The target is a DUF5662 family protein from Fictibacillus.

Target sequence: MPAYGKYLLYIFEHKLNVFIECWKLGLYVQAFTHDLSKLHPAEFFTYAKKFYSDEKPSEVEWQYAWLHHQHHNKHHWNYWVVDQLKREAVPIPRKFILEMICDYKSISRR

Starting nanobody, numbered sequentially along the chain: EVQLVESGGGVVQPGGSLRLSCVASRIDIGTGAMAWYRQTPGNQRDWLATIIIFDIQFYADSVKGRFTVSRDNAKNTVYLQMNSLRPEDTALYYCRDYRYDYWGQGTLVTVSS

This is the structural model for those sequences.
């Protein structure tokens, strides 16, 4: 299962890169907790296939894993949206805006 | 399959302006986050700007005030307006889709007299 091993290495590298950026900004708790949901079965296997397997997940399988990730991580804007059509959202706490930026600045190779 | 196609790169003098375009197919850019990155030889891709839902924008410090990300949902296109260009802005510029993690092929910007 090289896809699962490759994805696990990606998670480690990504978390390390984000850790460094978060630490620079004083986001010490988030430096450790960023993206832990990627290890959850609802995300891990589908994401590993998406990025590291020739056999890709179905669209429905991908959407479920993607939604799980968005709704379990406060550093994603979807977490805070109440109604997209009405442009209604809860204000995002600053620490999670900063974590989003740390995430954007961190690139893991695939 | 999702495709992202960048265009608008070219040669421009220092202090000049360019507008890059990224046309997306088979995804609706209005429902997700889109970003611009750039890469110089021998370096990793650098994040420049991200536009998310409600057209909220985030910028890297190196380009804040000079670059503007925007989108036109009717044309399924994301833009990067680059003003006050400097020689250090010379790079290959990429757009990125965060939902499916697709990248475009890149468009080259050269800032030189």
């Amino acid at each position: 299962m090289p896809a699962y091993g490759k994805y696990l290495l990606y998670i480690f590298e990504h978390k390390l890169n984000v850790f460094i950026e978060c630490w620079k900004l004083g986001l010490y708790v988030q430096a450790f907790t960023h993206d832990l949901s990627k290890l959850h079965p609802a995300e891990f296997f589908t994401y590993a296939k998406k990025f590291y397997s020739d056999e890709k997940p179905s669209e429905v399988e991908w959407q479920y894993a993607w939604l799980h990730h968005q709704h379990h991580n406060k550093h994603h804007w979807n977490y805070w949206v109440v109604d997209q059509l009405k442009r209604e959202a809860v204000p995002i706490p600053r620490k999670f805006i900063l974590e989003m930026i740390c995430d954007y600045k961190s690139i893991s190779r695939r | 399959e999702v495709q992202l196609v960048e265009s608008g790169g070219g040669v421009v003098q220092p202090g000049g302006s360019l507008r890059l375009s990224c046309v997306a197919s088979r995804i609706d850019i209005g429902t997700g986050a889109m970003a611009w990155y750039r890469q110089t030889p021998g370096n990793q891709r650098d994040w420049l700007a991200t536009i998310i839902i409600f057209d909220i924008q985030f910028y890297a410090d190196s380009v804040k005030g000079r670059f503007t990300v925007s989108r036109d949902n009717a044309k399924n296109t994301v833009y990067l307006q680059m003003n006050s260009l400097r020689p250090e802005d010379t790079a290959l510029y990429y757009c990125r889709d965060y939902r499916y993690d697709y990248w475009g092929q890149g468009t080259l910007v050269t800032v030189s007299s």

All structures and binding outcomes described here come from computation, and none has been measured.

The substitution F54R, in CDR2 of the nanobody, gives a poorer predicted binder than the starting design. F54 lies against target Q84 and R87, and its backbone hydrogen-bonds to R87. The arginine only grazes target R87 and A89, and binder Y100 loses its hydrogen bond to target E59. A flexible cation is probably a poor replacement for a ring beside the target's own arginine.

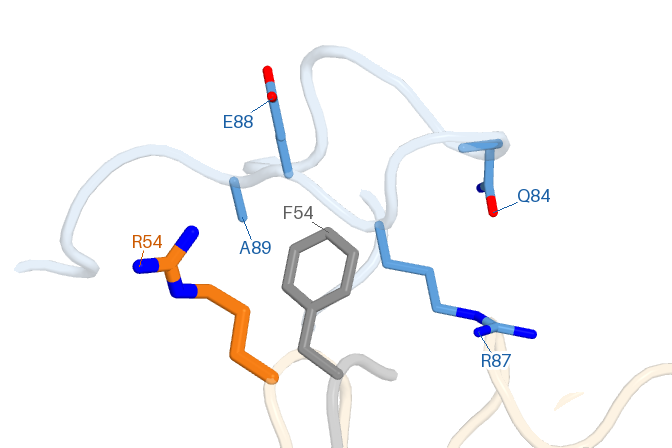
F54R is shown with target Q84, R87, E88 and A89, with the old side chain in gray, the new one in orange and target residues in blue. In every panel, a dashed line is a polar contact in that particular model; some don't hold up in repeat predictions, and the text doesn't count them.

With A33I, in CDR1, the nanobody is predicted to bind more tightly. The alanine hardly reaches target W77, whereas the isoleucine packs against target W66. Binder I56 and F58 also settle against W77, although F58 leaves target I97. The larger aliphatic side chain appears to fill space near the two target tryptophans. This variant becomes the parent.

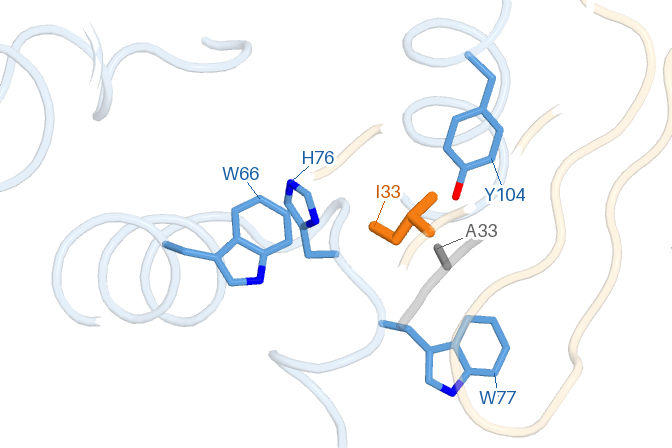
A33I is shown with target W66, H76, W77 and Y104.

F54D makes a much poorer predicted binder. In the parent, F54 touches target W77, V81, Q84 and R87. The aspartate instead forms a salt bridge with target R94, with the nanobody in a different pose. A short, charged side chain presumably cannot hold the patch that the ring covers, and the new ion pair does not compensate.

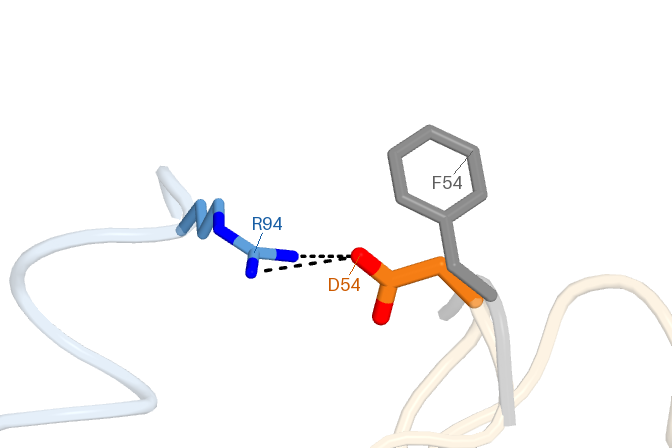
F54D is shown with target R94, with the old binder laid onto the new pose.

Combining F58L in CDR2 with R99K in CDR3 leaves predicted binding about the same. The leucine touches target M100 in place of the phenylalanine's partners, W77, I101 and Y104. The lysine keeps the arginine's contact with target W66, adds W62 and hydrogen-bonds to Q63. Either both substitutions are tolerated or their effects offset each other. The parent is retained.

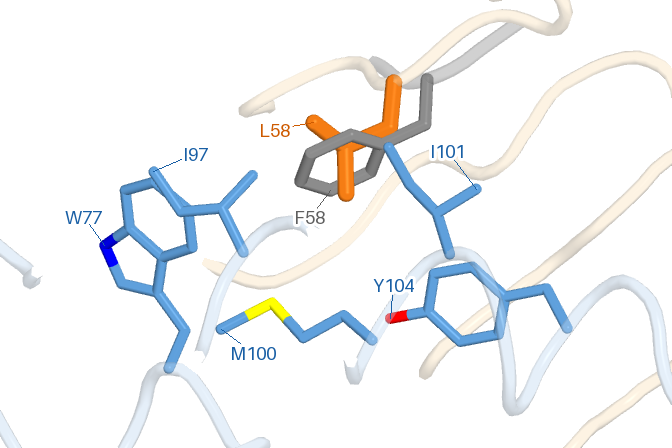
F58L is shown with target W77, I97, M100, I101 and Y104.

The variant carrying D55W and F58Y, both in CDR2, is predicted to bind far more weakly. In the parent, D55 just brushes target R87, while F58 rests on target W77, I101 and Y104. The variant cannot be placed on the target reliably, so its contacts are unknown. Bulk at 55 or a hydroxyl in the hydrophobic surroundings of 58 could be responsible.

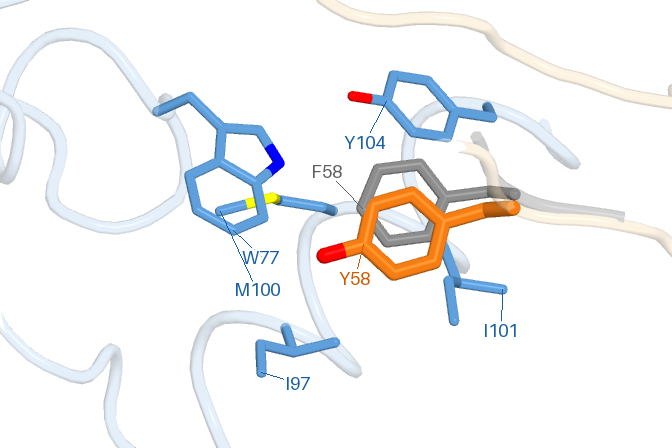
F58Y is shown with target W77, I97, M100, I101 and Y104.

I33G together with D55G yields a poorer predicted binder. G33 gives up the packing on target W66 and scarcely meets W77, and G55 makes no lasting contact. Binder I56 and F58 lose target W77, and F54 loses V81. The glycines remove side-chain surface and may loosen the loops, but this variant cannot separate their effects.

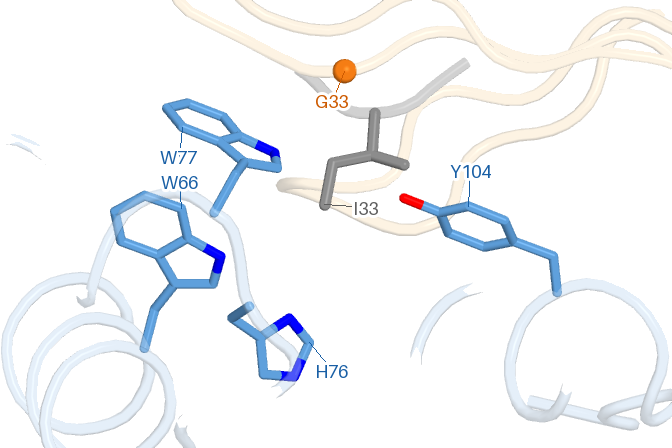
I33G, from the variant that also carries D55G, is shown with target W66, H76, W77 and Y104.

I33G alone is predicted to bind more weakly than the parent. The same contacts with target W66, W77 and V81 disappear, and a hydrogen bond gained between binder R99 and target Q63 does not make up for them. Removing the isoleucine is therefore enough to cause a decline without D55G. I33 seems to support the packing of CDR2 as well as making its own contact.

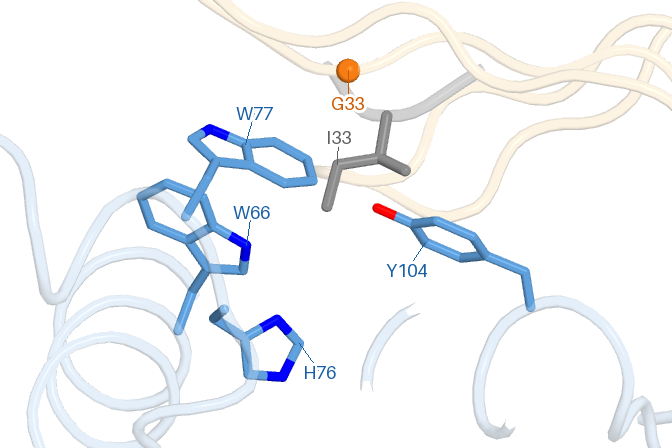
I33G is shown with target W66, H76, W77 and Y104.

Introducing R99L in CDR3 produces a far poorer predicted binder. Leucine packs on target W66 as arginine does, but binder I33 loses W66 and binder Y100 loses target K50. Hydrophobic contact alone is evidently insufficient here. A long cationic side chain may be preferred because it can lie along a tryptophan ring while offering a hydrogen bond to nearby target Q63.

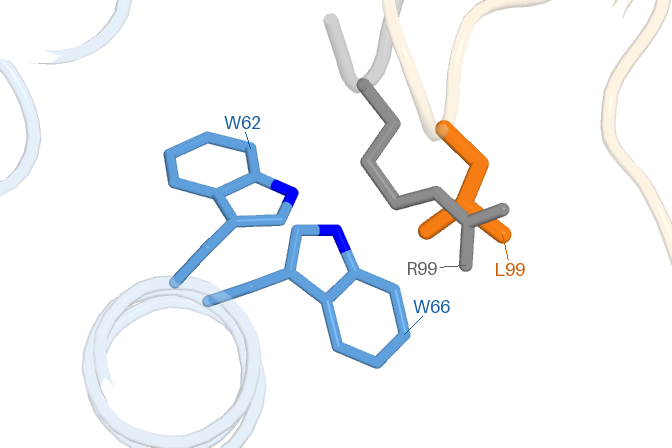
R99L is shown with target W62 and W66.

When D55Y is paired with R99K, the nanobody is predicted to bind much more weakly. The tyrosine finds no stable partner in place of the aspartate's glancing contact with target R87, while the lysine keeps target W66 and hydrogen-bonds to Q63. Binder F54 loses target V81 and its backbone bond to R87, and binder I33 loses W66. Because R99K is tolerated alongside F58L, D55Y is the likelier cause, perhaps by disturbing neighboring F54.

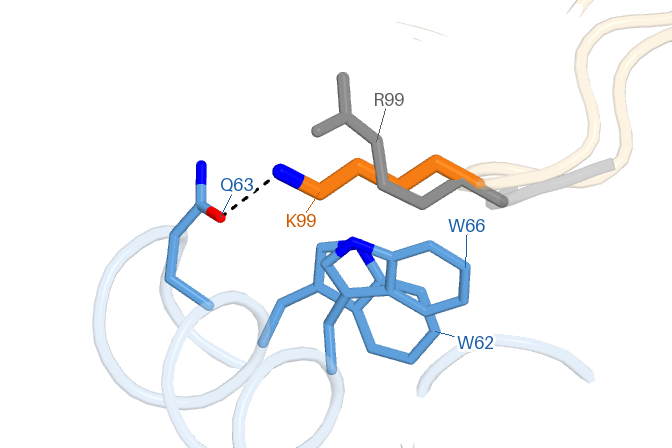
R99K, from the variant that also carries D55Y, is shown with target W62, Q63 and W66.

D55E has essentially no effect on predicted binding. Glutamate, like aspartate, makes only marginal contact with target R87, so the extra methylene preserves the charge without adding a useful interaction. The parent keeps D55.

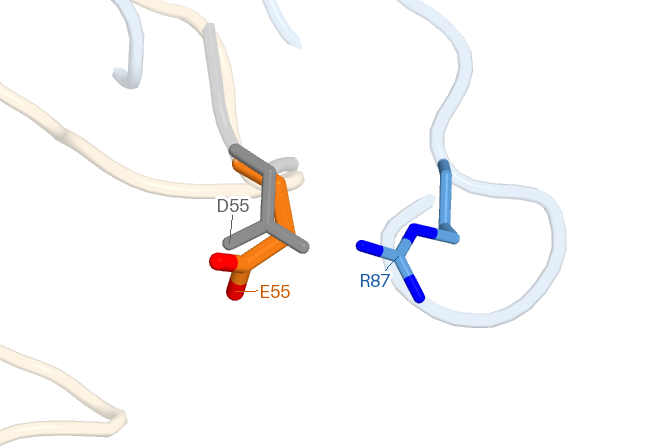
D55E is shown with target R87.

The CDR3 substitution D101W gives a better predicted binder. The aspartate touches target F51 and R110, whereas the tryptophan packs among target Y10, Y47, F51 and Y52. Binder R96 and Y98 also gain contact with target I107, and framework Q44 with target R109. This aromatic cluster on the target's helices plausibly suits an indole better than a carboxylate, even at the cost of an acid near R110. The variant, carrying A33I and D101W, becomes the parent.

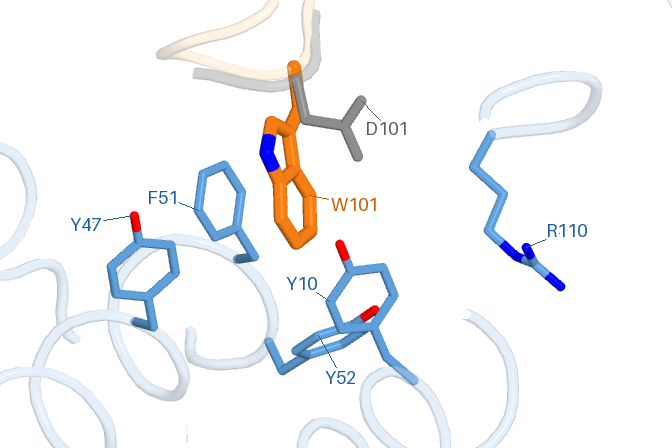
D101W is shown with target Y10, Y47, F51, Y52 and R110.

Shortening a CDR2 side chain with I52A leads to a much poorer predicted binder. Alanine still touches target W77, as isoleucine does, but binder F54 loses W77 and binder I33 loses target W66. The isoleucine's bulk may brace these neighbors, although the contacts only partly explain so large a drop.

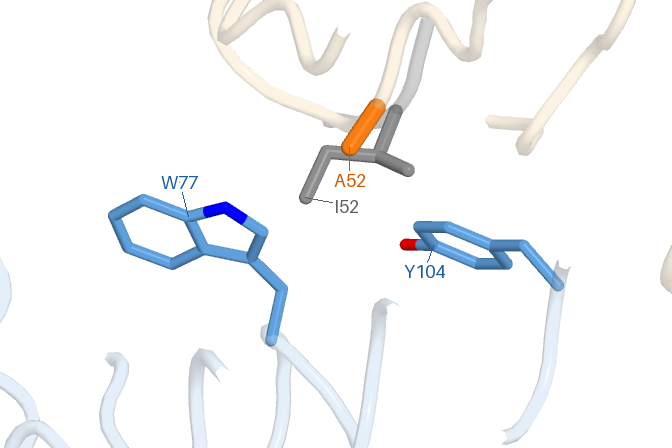
I52A is shown with target W77 and Y104.

A variant with both F54W and R99K is predicted to bind more tightly. W54 keeps target V81, Q84 and R87 and extends along that loop to E88 and A89, giving up W77 and the backbone bond to R87. K99 reproduces what R99 does in this parent, packing on target W62 and W66 and hydrogen-bonding to Q63. The altered contacts point toward the broader ring at 54, but neither substitution is tested alone. Both are carried into the new parent.

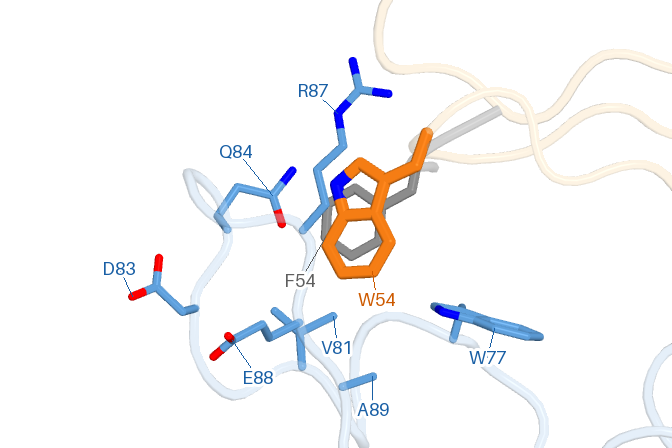
F54W is shown with target W77, V81, D83, Q84, R87, E88 and A89.

I33V results in a poorer predicted binder. Valine packs on target W77 instead of W66, binder I56 and F58 lose W77, and binder W101 loses target Y52. New contacts from binder I53 and W54 to target Q84 do not offset these losses. Together with alanine and glycine, this suggests that position 33 needs the length of isoleucine to reach W66.

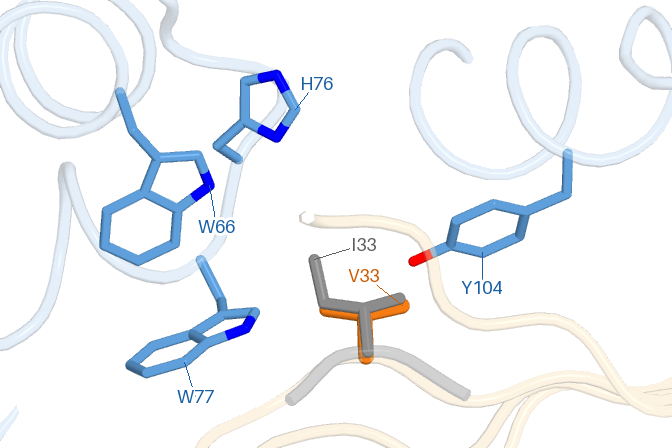
I33V is shown with target W66, H76, W77 and Y104.

With W101M, the nanobody is predicted to bind far more weakly. Methionine keeps target F51 and picks up I107, but it loses Y10 and Y52. Binder I33 also shifts from target W66 to W77, which binder I56 and F58 no longer touch. A thin, flexible chain apparently cannot span the aromatic cluster as the indole does, despite being hydrophobic.

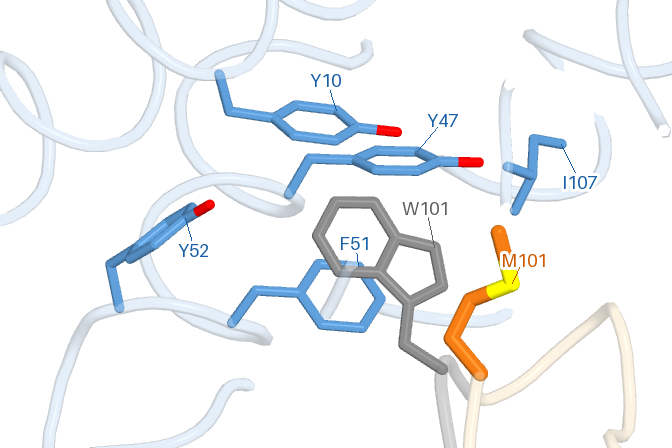
W101M is shown with target Y10, Y47, F51, Y52 and I107.

R96H, at the base of CDR3, makes a far poorer predicted binder. The arginine packs against target I107, which the shorter histidine only skims. Binder K99 loses target W62, and binder I56 and F58 lose target W77, although binder W101 gains I107. The spread of these changes suggests that R96 helps set the position of the loop as well as touching the target.

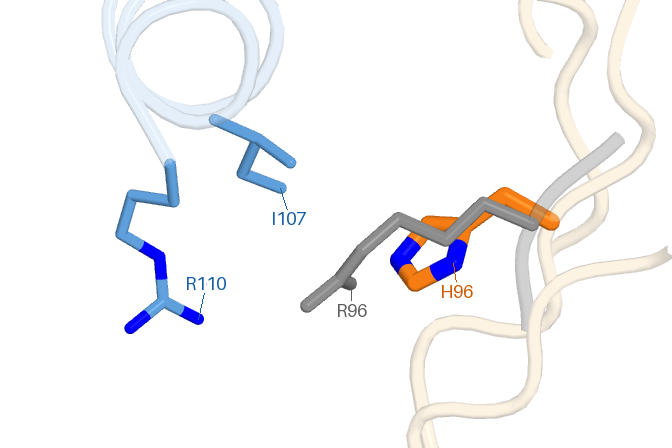
R96H is shown with target I107 and R110.

The W54Q variant is predicted to bind much more weakly. Glutamine packs on target R87 and hydrogen-bonds to its backbone, but abandons the tryptophan's other partners, V81, Q84, E88 and A89. Binder R71 now lies near the like-charged R87, and contacts with target W66 and Y52 are lost elsewhere. A hydrogen bond seems to be no substitute for broad coverage of this loop.

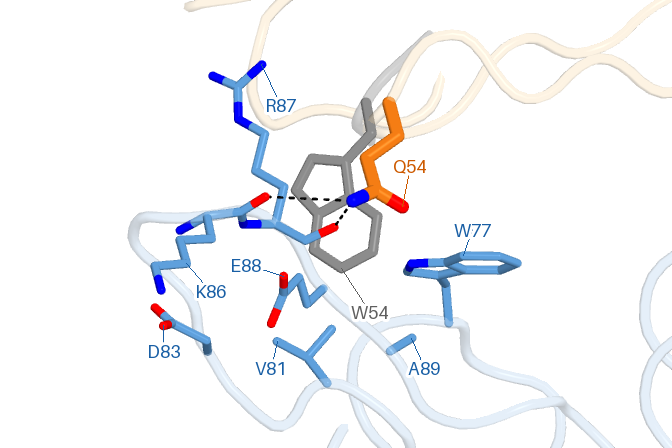
W54Q is shown with target W77, V81, D83, K86, R87, E88 and A89.

W54E gives a much poorer predicted binder. Where tryptophan covers the target's V81 to A89 stretch, glutamate holds no consistent contact, even with R87 available for a salt bridge. Binder I33, F58 and Y100 lose target W66, W77 and E59, respectively. Target D83 and E88 may repel the acid, but the weaker predictions for arginine and glutamine suggest that the missing ring is the shared problem.

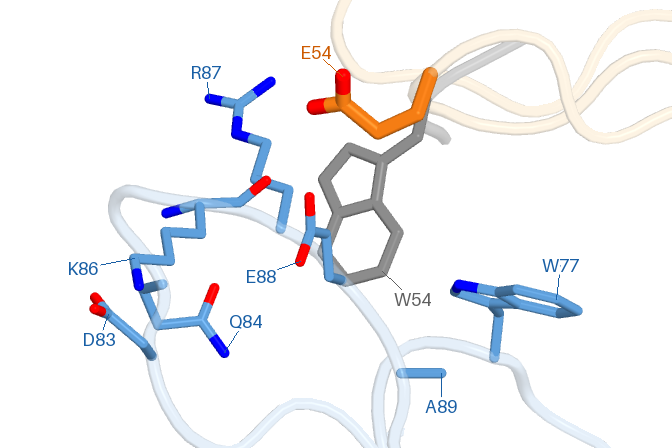
W54E is shown with target W77, D83, Q84, K86, R87, E88 and A89.

Enlarging a CDR2 side chain with T50Y gives a variant predicted to bind far more weakly. The threonine sits against target Y104, which binder Y37, W47, F58 and Y98 also contact. No dependable pose emerges with tyrosine, so the cause is uncertain, but a large ring may not fit in such a crowded place.

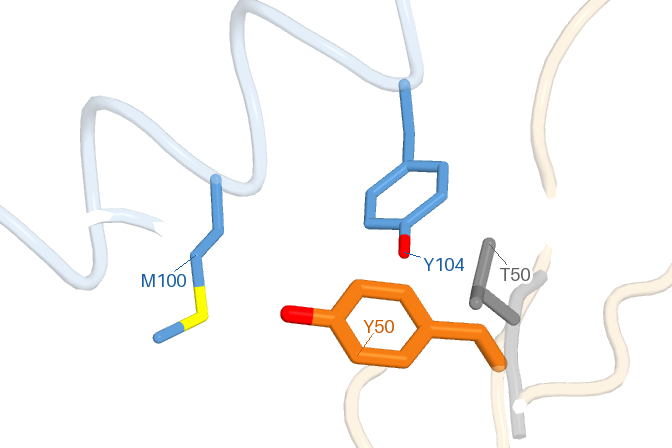
T50Y is shown with target M100 and Y104.

The best design carries A33I, F54W, R99K and D101W. It is a far better predicted binder than the starting nanobody, and its interface is modelled with confidence.

Final sequence: EVQLVESGGGVVQPGGSLRLSCVASRIDIGTGIMAWYRQTPGNQRDWLATIIIWDIQFYADSVKGRFTVSRDNAKNTVYLQMNSLRPEDTALYYCRDYKYWYWGQGTLVTVSS

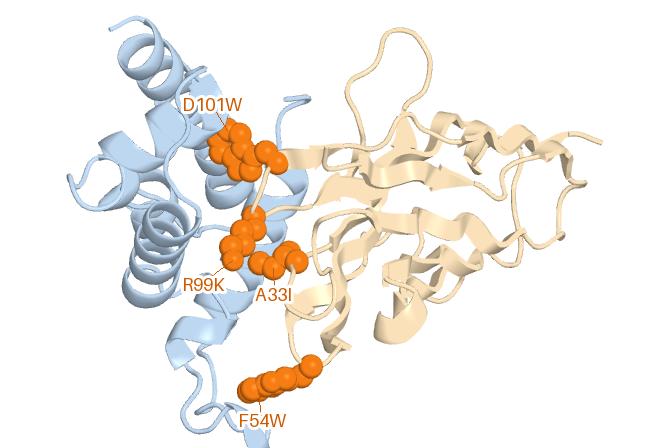
The whole final complex is shown with the target in pale blue, the binder in pale orange and the side chains that differ from the start as orange spheres.

The predictions favor a binder that covers this target's aromatic and aliphatic surfaces with closely fitted side chains. Tryptophan is preferred at binder position 101, against target Y10, F51 and Y52, and a large aromatic at 54, along the loop around target R87. Isoleucine at 33 reaches target W66, while binder I52, I53, I56 and F58 gather around target W77. Position 99 favors lysine or arginine beside target W62, Q63 and W66, with binder Y100 next to it bonding to target E59. Binder T50, R96 and Y98, with framework Y37, W47 and W103, hold the target's C-terminal stretch around Y104 and I107, although Y98 and these framework residues are not varied.

The predictions disfavor charged or amide side chains at binder position 54, smaller residues at 33 and 52, tyrosine at 50, histidine at 96, leucine at 99, and aspartate or methionine at 101. Position 55 accepts either acid, whereas aromatics there appear only in much poorer predicted binders, each with a second substitution. Added bulk is favored where it meets uncovered target surface and preserves the packing on target W66 and W77.